Shaping a nanobody against a MerR-type domain

A lone methionine, set in a loop beside leucine-rich helices, marks the binding site on this target, an HTH merR-type domain-containing protein from Cyanophyceae.

The target sequence is: MAPQVIQANGHTLQELAWRLSTVRRKRVPIRTLRWWIEQLHMEPNEYGLYDDSDLALLISLVLFLKRCRSVAKFKTLLLQELETHAP

The binder is a nanobody that starts as: EVQLAESGGGLVEPGGSLRLSCAASGRMDGIVLMGWGRQAPGKQRELVATITFFDDTYYVDSVKGRFTISRDNAKNTVYLQMNSLKPEDTAVYYCNALQLYPGFTRRISWGQGTQVTVSS

The predicted pose of the binder on its target:
């Protein structure tokens, strides 16, 4: 019996880089992607896969970086948004 | 939890148009993007279009130029205008929202889905 398709619902680093390169319209090196992942505190599952919430946030970062080339600024603005709407 | 209510799906001929709506309600703290995904029979759900808190937009390549995501003044309702529909667009379309919390803990929430069928 095949295991559940948990791996089929995730993204490898290579898949993330490819998709983010399409969003960026410029290649995203794996080293850069790993740094972004670290900055955003993303953790892969036990098979090394990232989920759609990880992908969605990385897409938001890539889009932001087109306008402002600072990951630190992205994080600051997101944290400010969270404070405004936090319980 | 955030609650997402989709509407606007239906049956349409190839080349036609539909407009999907998604209203967010409930606990909406920390929403930093909203968007749409879709799932065709036998396939994984894929992200289709996203609009961020910064008003940046993303589209998967297969819909670029044909679909437009937008939101209203309150940022709690998003729309997907789908033009030039093709049979390949047939799927259940799900609204989504990504919530972030301190420490970058995150949750993506999905609505119940609305069926879009493109068939002659």
């Amino acid at each position: 019996m095949a295991p559940q398709v948990i791996q089929a619902n995730g993204h490898t680093l290579q898949e993330l880089a490819w998709r983010l390169s399409t969003v960026r319209r410029k290649r995203v090196p794996i080293r850069t992607l790993r740094w972004w992942i670290e900055q955003l505190h993303m953790e892969p599952n036990e098979y090394g896969l990232y989920d759609d919430s990880d992908l969605a946030l990385l897409i938001s970062l890539v889009l932001f970086l087109k306008r402002c080339r600072s990951v630190a600024k992205f994080k600051t603005l997101l944290l400010q948004e969270l404070e405004t709407h936090a319980p | 939890e955030v609650q997402l209510a989709e509407s606007g799906g239906g049956l349409v001929e190839p080349g036609g148009s539909l407009r999907l709506s998604c209203a967010a309600s409930g606990r909406m703290d920390g929403i930093v993007l909203m968007g749409w995904g879709r799932q065709a029979p036998g396939k994984q759900r894929e992200l289709v279009a996203t609009i961020t808190f910064f008003d940046d937009t993303y589209y998967v390549d297969s819909v670029k130029g044909r679909f437009t995501i937008s939101r209203d003044n309150a940022k709690n309702t998003v729309y997907l205008q789908m033009n030039s529909l093709k049979p390949e667009d047939t799927a259940v379309y799900y609204c989504n929202a990504l919530q972030l919390y301190p420490g970058f803990t995150r949750r993506i929430s999905w609505g119940q889905g609305t069926q879009v069928t493109v068939s002659s």

Every structure and binding outcome here is computed, and none is measured. Numbering is sequential along each chain. Each variant changes the binder and is compared with the baseline, the best design so far.

What does Y58D+R106H+I108L do? Binder Tyr58 in CDR2 lies against target Val23 and Ile59. In CDR3, Arg106 meets target Met42 and Ser53 and forms a salt bridge with Asp54, while Ile108 touches Ser53.

Prediction: Computed binding goes up, and this becomes the baseline. Asp58 keeps the old contacts, adds target Leu63 and pairs with Arg19. His106 hydrogen-bonds to target Asp54 and reaches Leu57, while Leu108 adds Asp52. The new charge pair and broader packing may both contribute.

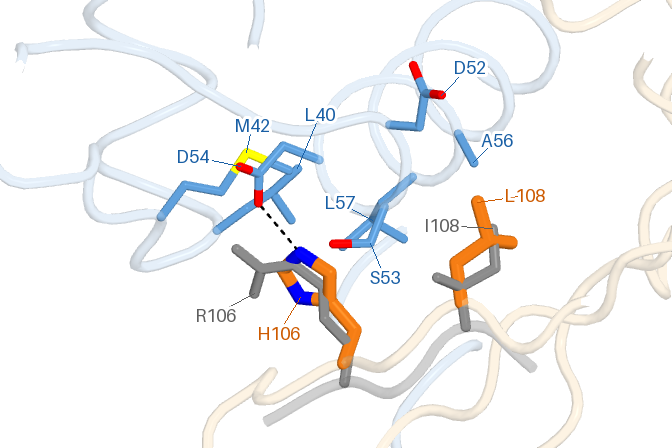
R106H+I108L is shown with old side chains gray, new ones orange and target residues, including Met42, Ser53 and Asp54, blue. In every panel, a dashed line is a polar contact in that particular model; some don't hold up in repeat predictions, and the text doesn't count them.

How does D29T+F53L+L100F+F104L fare? Binder Asp29 has no steady partner. Phe53 contacts target Leu78 and Glu81, Leu100 contacts Leu78 and Leu82, and Phe104 spans His41, Lys75, Leu78 and Leu79.

Prediction: The set is predicted to be neutral, so the baseline stays. Thr29 gains target His85 and Leu104 gains Leu40, but Leu53 and Leu104 both lose Leu78. Gains and losses may cancel.

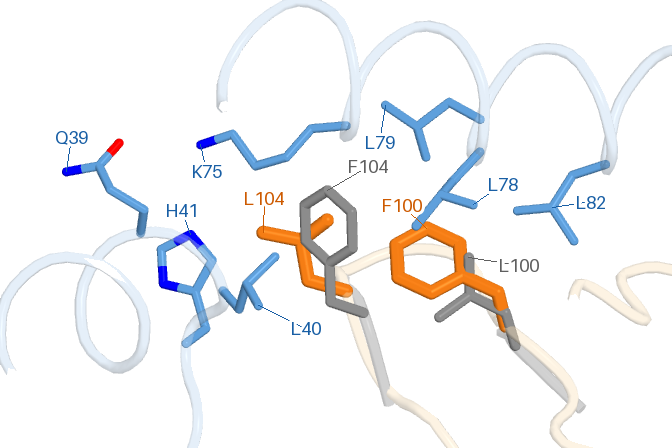
F104L+L100F is shown near target His41, Leu78 and Leu82.

What about V32I+F104L? Binder Val32 in CDR1 touches target Leu78, as does Phe104, which also reaches His41, Lys75 and Leu79.

Prediction: The pair comes out ahead in the prediction and is carried forward. Ile32 stays on target Leu78, and Leu104 settles against Leu40, His41 and Leu78. These aliphatic side chains may fit around Leu78 better, though neither change is tested alone.

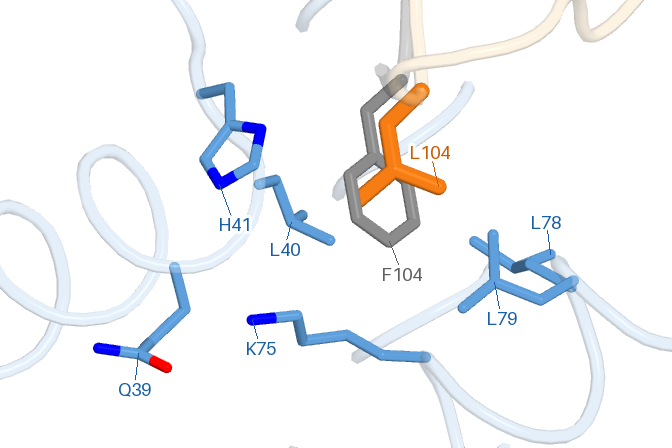
F104L appears beside target Leu40, His41 and Leu78.

What follows from D29N+Y59L+L104S? Binder Asp29 now touches target His85, Tyr59 grazes Arg19, and Leu104 covers Leu40, His41 and Leu78.

Prediction: Computed binding is about level, and the baseline stands. Asn29 hydrogen-bonds to the backbone of target Leu82, while Ser104 retains only His41. The new bond may offset the lost hydrophobic packing.

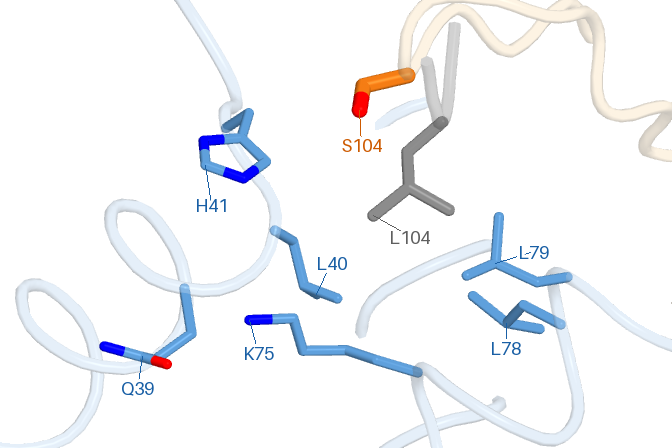
L104S is drawn with target Leu40, His41 and Leu78.

How does L33I+T57D+L98F+L108Y compare? Binder Leu33 contacts target Ala56 and Thr57 skims Leu63. Leu98 rests on target Ser53, Ala56 and Leu57, and Leu108 on Asp52 and Ser53.

Prediction: Predicted binding is much weaker, and the nanobody cannot be placed reliably. Two new aromatic rings might crowd the helix around target Ser53, but there are no dependable contacts to confirm this.

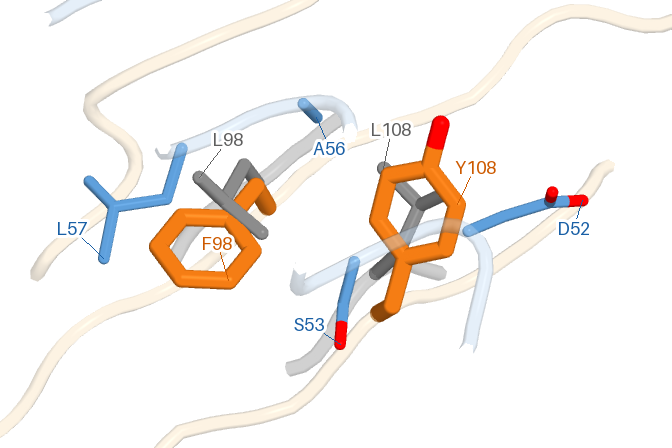
L108Y+L98F is shown with target Asp52, Ser53, Ala56 and Leu57.

What happens with T52S+Y101A? Binder Thr52 sits against target Ser60, and Tyr101 only brushes Leu82.

Prediction: Computed binding drops sharply. Ser52 has no steady contact, while Ala101 still brushes target Leu82, and binder Asp58 loses Ile59. Threonine's methyl group may help seat CDR2, although removal of the tyrosine ring could also matter.

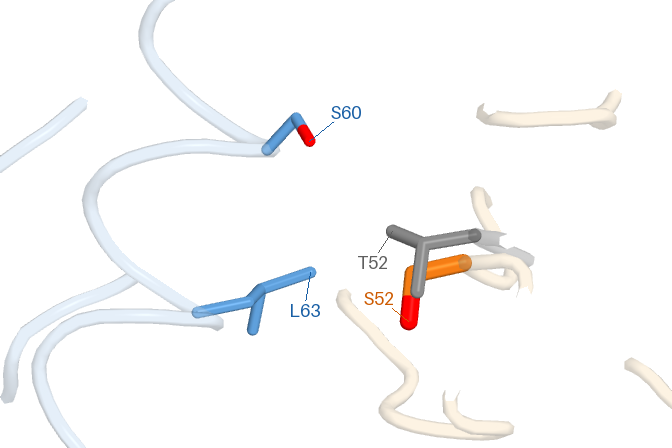
T52S appears with target Ser60 and Leu63.

Where does I32L+F53Y+G103N+L108K land? Binder Ile32 contacts target Leu78, and Leu108 contacts Asp52 and Ser53. Phe53 lightly touches target Leu78 and Glu81, as Gly103 does His41.

Prediction: It falls far behind in the prediction. Yet Tyr53 hydrogen-bonds to target Glu81, Leu32 adds Ser60, and Lys108 keeps the old partners. The contacts do not explain the loss.

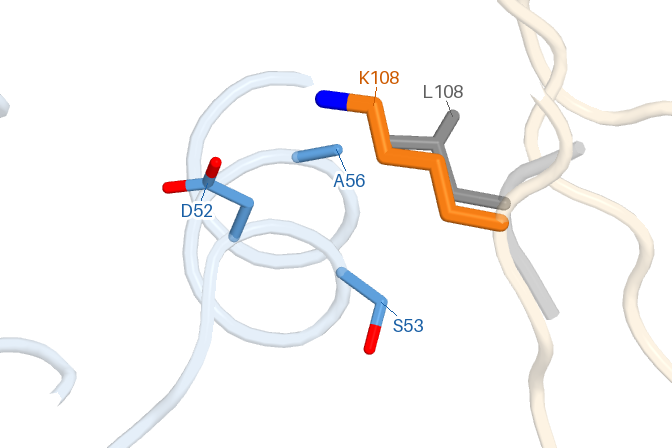
L108K is drawn beside target Asp52, Ser53 and Ala56.

What is the effect of F53H+D56Y+H106E+L108H? Binder Phe53 skims target Leu78 and Glu81, and Asp56 touches Leu63 and pairs with Arg67. His106 hydrogen-bonds to target Asp54, while Leu108 meets Asp52 and Ser53.

Prediction: The set is predicted to be strongly deleterious, with no trustworthy arrangement of the complex. Charge is a plausible cause, since Tyr56 cannot form the salt bridge and Glu106 would face the acidic target Asp54.

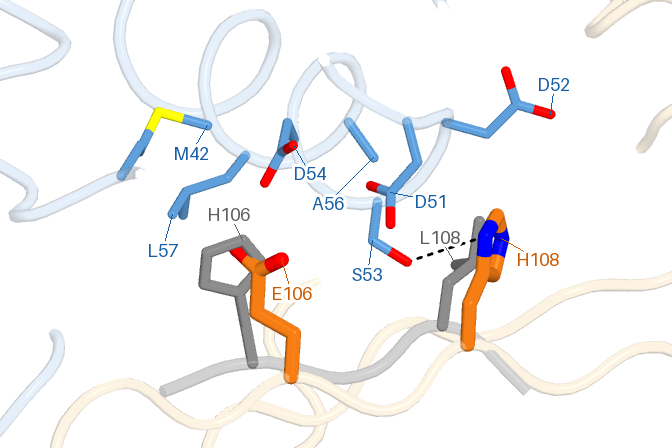
H106E+L108H is shown near target Met42, Asp52 and Asp54.

What does G30V+L33A+F54Y+T57I bring? Binder Gly30 grazes target His85, Leu33 contacts Ala56, Phe54 lies against Phe64 and Arg67, and Thr57 skims Leu63.

Prediction: Predicted binding is stronger, and all four changes enter the baseline. Val30 nestles against target Glu81, Leu82 and His85, whereas Ala33, Tyr54 and Ile57 make only glancing contact. Elsewhere, binder Leu104 gains target Leu79 and Trp110 gains Asp52. Valine's added nonpolar surface may help, but its share cannot be separated from the rest.

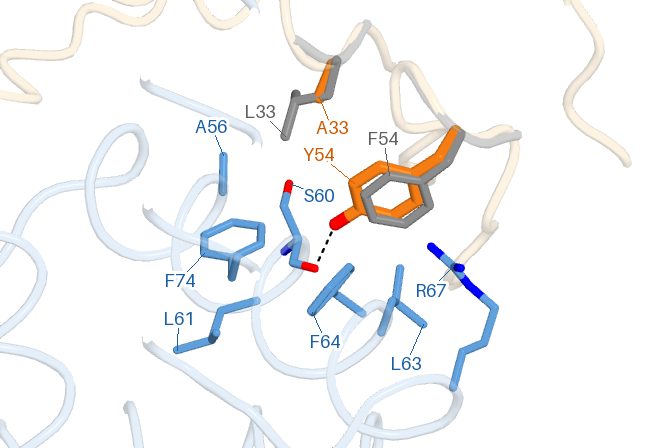
F54Y+L33A appears with target Ala56, Ser60, Phe64 and Arg67.

How does Y54H+D58Y+Y59V turn out? Binder Tyr54 brushes target Arg67 and Tyr59 brushes Arg19. Asp58 pairs with target Arg19 and touches Val23, Ile59 and Leu63.

Prediction: It roughly ties in the prediction and is not kept. Tyr58 gives up the salt bridge, while His54 hydrogen-bonds to target Arg67 and reaches Leu77. One polar contact may compensate for the other.

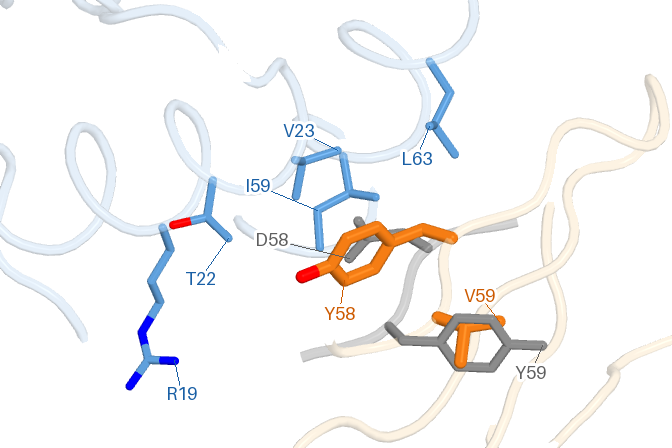
D58Y+Y59V is drawn with target Arg19, Val23 and Ile59.

What comes of D56Y+I57T+L100V+L108P? Binder Asp56 pairs with target Arg67, Ile57 grazes Leu63, Leu100 contacts Leu78 and Leu82, and Leu108 contacts Asp52 and Ser53.

Prediction: Computed binding goes far down, leaving the nanobody's placement uncertain. Likely costs include the missing acid at position 56, valine's shorter reach and proline's constraint on the CDR3 backbone.

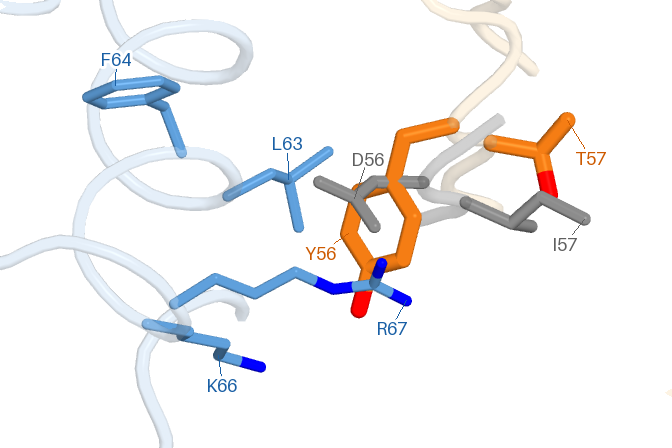
D56Y+I57T is shown beside target Leu63 and Arg67.

What about V30I+T52S+F53L+L104V? Binder Val30 touches target Glu81, Leu82 and His85, and Thr52 touches Ser60. Phe53 meets target Leu78 and Glu81, while Leu104 meets Lys75, Leu78 and Leu79.

Prediction: Predicted binding is weaker. Ser52 again loses target Ser60, Ile30 loses Glu81, Leu53 loses Leu78, and Val104 merely grazes His41. Several modest packing losses probably add up.

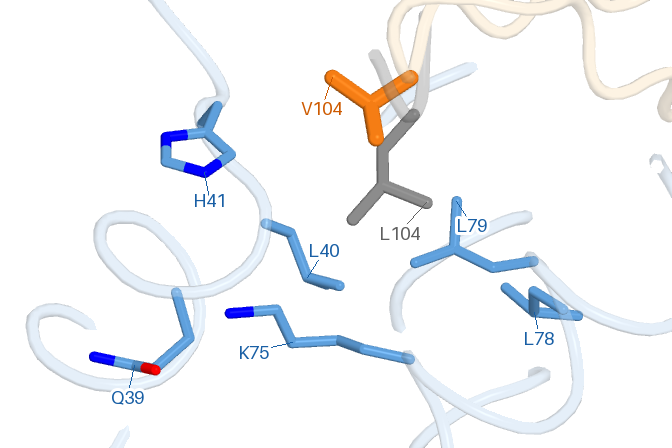
L104V appears near target His41, Lys75, Leu78 and Leu79.

How does D56Q+L98F+Y101N+G103T do? Binder Asp56 pairs with target Arg67, and Leu98 covers Ser53, Ala56 and Leu57. Tyr101 and Gly103 skim target Leu82 and His41, respectively.

Prediction: This variant comes out far behind in the prediction. Gln56 still touches target Arg67 but forms no salt bridge. Phe98 keeps the same partners, while binder Leu104 loses target Lys75 and Leu78. The lost charge or a shifted CDR3 could be responsible.

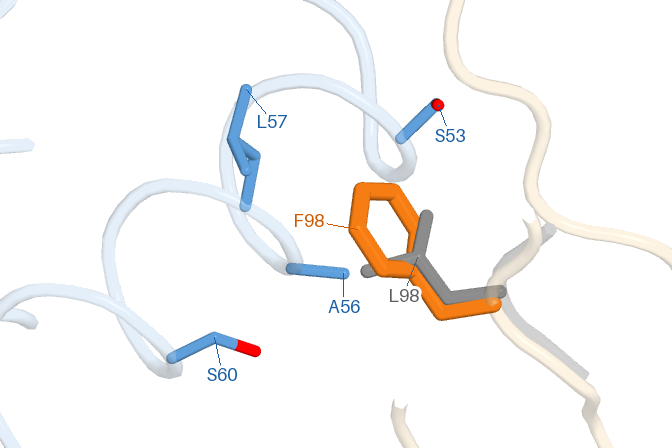
L98F is drawn with target Ser53, Ala56 and Leu57.

What does V30N+L104Q+H106E do? Binder Val30 and Leu104 lie along the target stretch from Lys75 to His85. His106 contacts target Met42, Ser53 and Leu57 and hydrogen-bonds to Asp54.

Prediction: Much weaker binding is predicted, and no reliable pose emerges. Repulsion between Glu106 and target Asp54 is again plausible, perhaps compounded by placing polar amides beside target leucines.

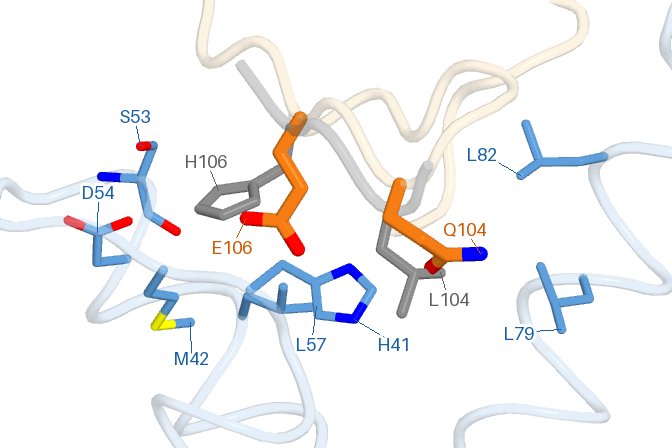
H106E+L104Q is overlaid on the baseline pose near target Met42, Asp54 and Leu79.

Where does D58L+H106Y+R107G+L108G stand? Binder Asp58 pairs with target Arg19, His106 bonds to Asp54, Arg107 brushes Ser53, and Leu108 rests on Asp52 and Ser53.

Prediction: Computed binding goes down. Tyr106 preserves the hydrogen bond, but Leu58 loses target Arg19 and Leu63, and Gly108 hardly reaches Ser53. These losses, along with the flexibility of two glycines, may account for the decline.

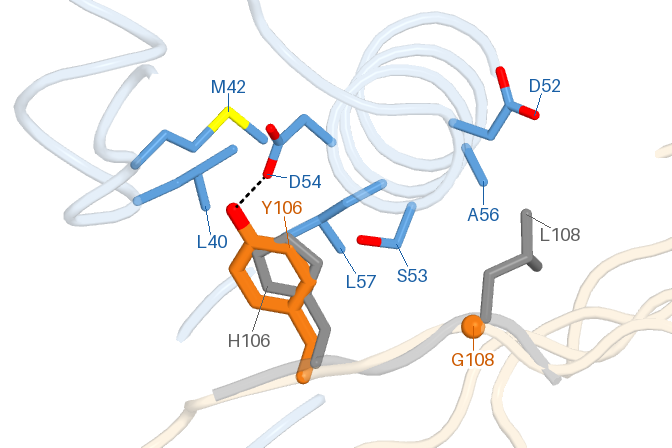
H106Y+L108G is shown with target Met42, Ser53 and Asp54.

What happens with G103H+H106W+R107Q? Binder Gly103 and Arg107 graze target His41 and Ser53, respectively, while His106 sits among Met42, Ser53, Asp54 and Leu57.

Prediction: The combination is predicted to be highly deleterious, and the complex cannot be modelled with confidence. Tryptophan may be too broad for a space that accommodates histidine, arginine or tyrosine.

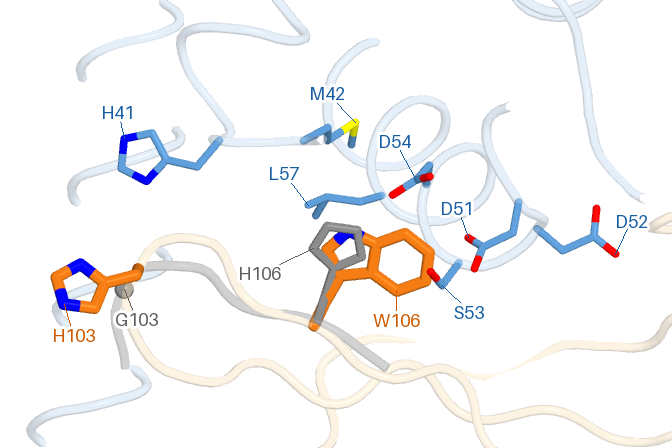
H106W+G103H is overlaid on the baseline pose near target His41, Met42 and Asp54.

How does D58V+L100F compare? Binder Asp58 pairs with target Arg19 and touches Val23, Ile59 and Leu63, while Leu100 contacts Leu78 and Leu82.

Prediction: Predicted binding is far weaker. Val58 loses target Arg19 and Ile59. Phe100 keeps both leucines, but binder Leu47, Leu98 and Leu104 each shed some contact. Losing the salt bridge without a new polar bond may be costly, and the larger ring may disturb the fit, although L100F also appears in a neutral variant.

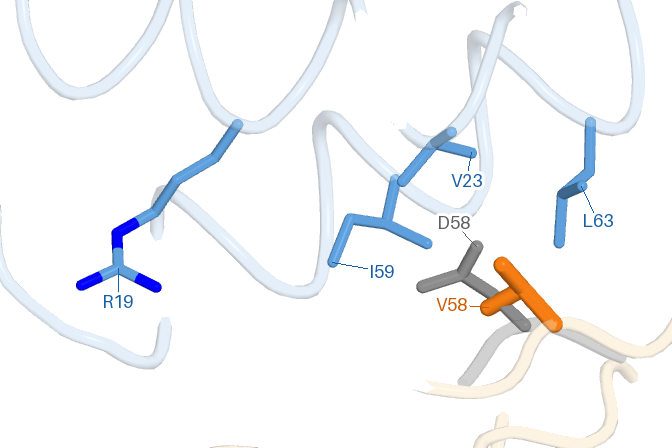
D58V appears beside target Arg19, Val23, Ile59 and Leu63.

What follows from T50N+Y54F+Y59F+L108P? Binder Thr50, Tyr54 and Tyr59 lightly touch target Ile59, Arg67 and Arg19, respectively, and Leu108 contacts Asp52 and Ser53.

Prediction: Computed binding falls steeply, even though Phe54 gains packing against target Phe64, Phe74 and Leu77. Pro108 loses target Asp52, and binder Asp58 loses Leu63. Proline may distort the base of CDR3, which would fit both variants containing it.

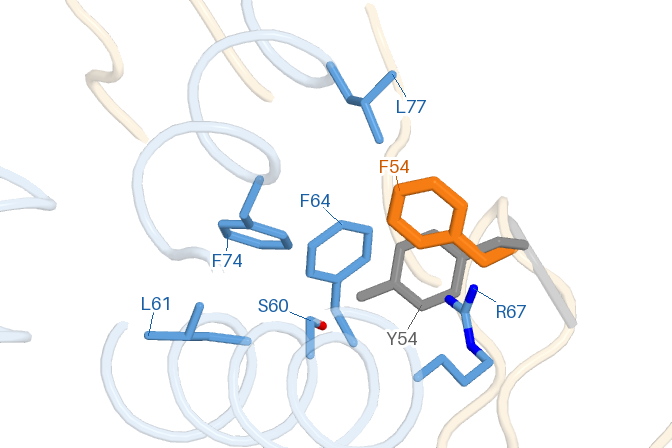
Y54F is drawn with target Phe64, Arg67, Phe74 and Leu77.

The best design overall carries G30V+V32I+L33A+F54Y+T57I+Y58D+F104L+R106H+I108L. Its predicted binding is far stronger than that of the starting nanobody, and its interface is modelled with confidence.

Its sequence is: EVQLAESGGGLVEPGGSLRLSCAASGRMDVIIAMGWGRQAPGKQRELVATITFYDDIDYVDSVKGRFTISRDNAKNTVYLQMNSLKPEDTAVYYCNALQLYPGLTHRLSWGQGTQVTVSS

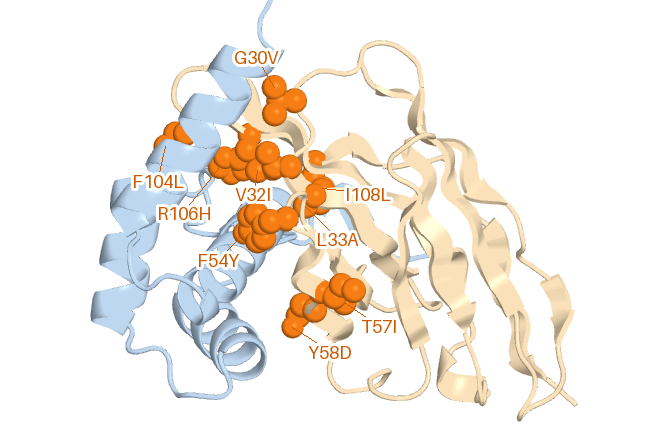
The whole final complex shows the target in pale blue, the binder in pale orange and side chains that differ from the start as orange spheres.

The predictions favor nonpolar packing combined with well-matched polar contacts, though changes always come in groups, so each preference is an inference. Binder Val30, Ile32, Phe53, Leu100 and Leu104 cover the target surface around Leu78 and Leu82, with some latitude at position 104. Binder Leu47, Leu98, Leu108 and Trp110 cover the target helix from Asp52 to Leu57, and Thr52 holds a contact with Ser60 that serine does not.

For the polar contacts, the predictions favor aspartates at binder positions 56 and 58, facing target Arg67 and Arg19, and a moderately sized hydrogen-bond donor such as His106 facing Asp54. They disfavor variants that remove the acid at binder position 56, or that place an aliphatic residue at 58, serine at 52, phenylalanine at 98, glutamate or tryptophan at 106, or proline at 108.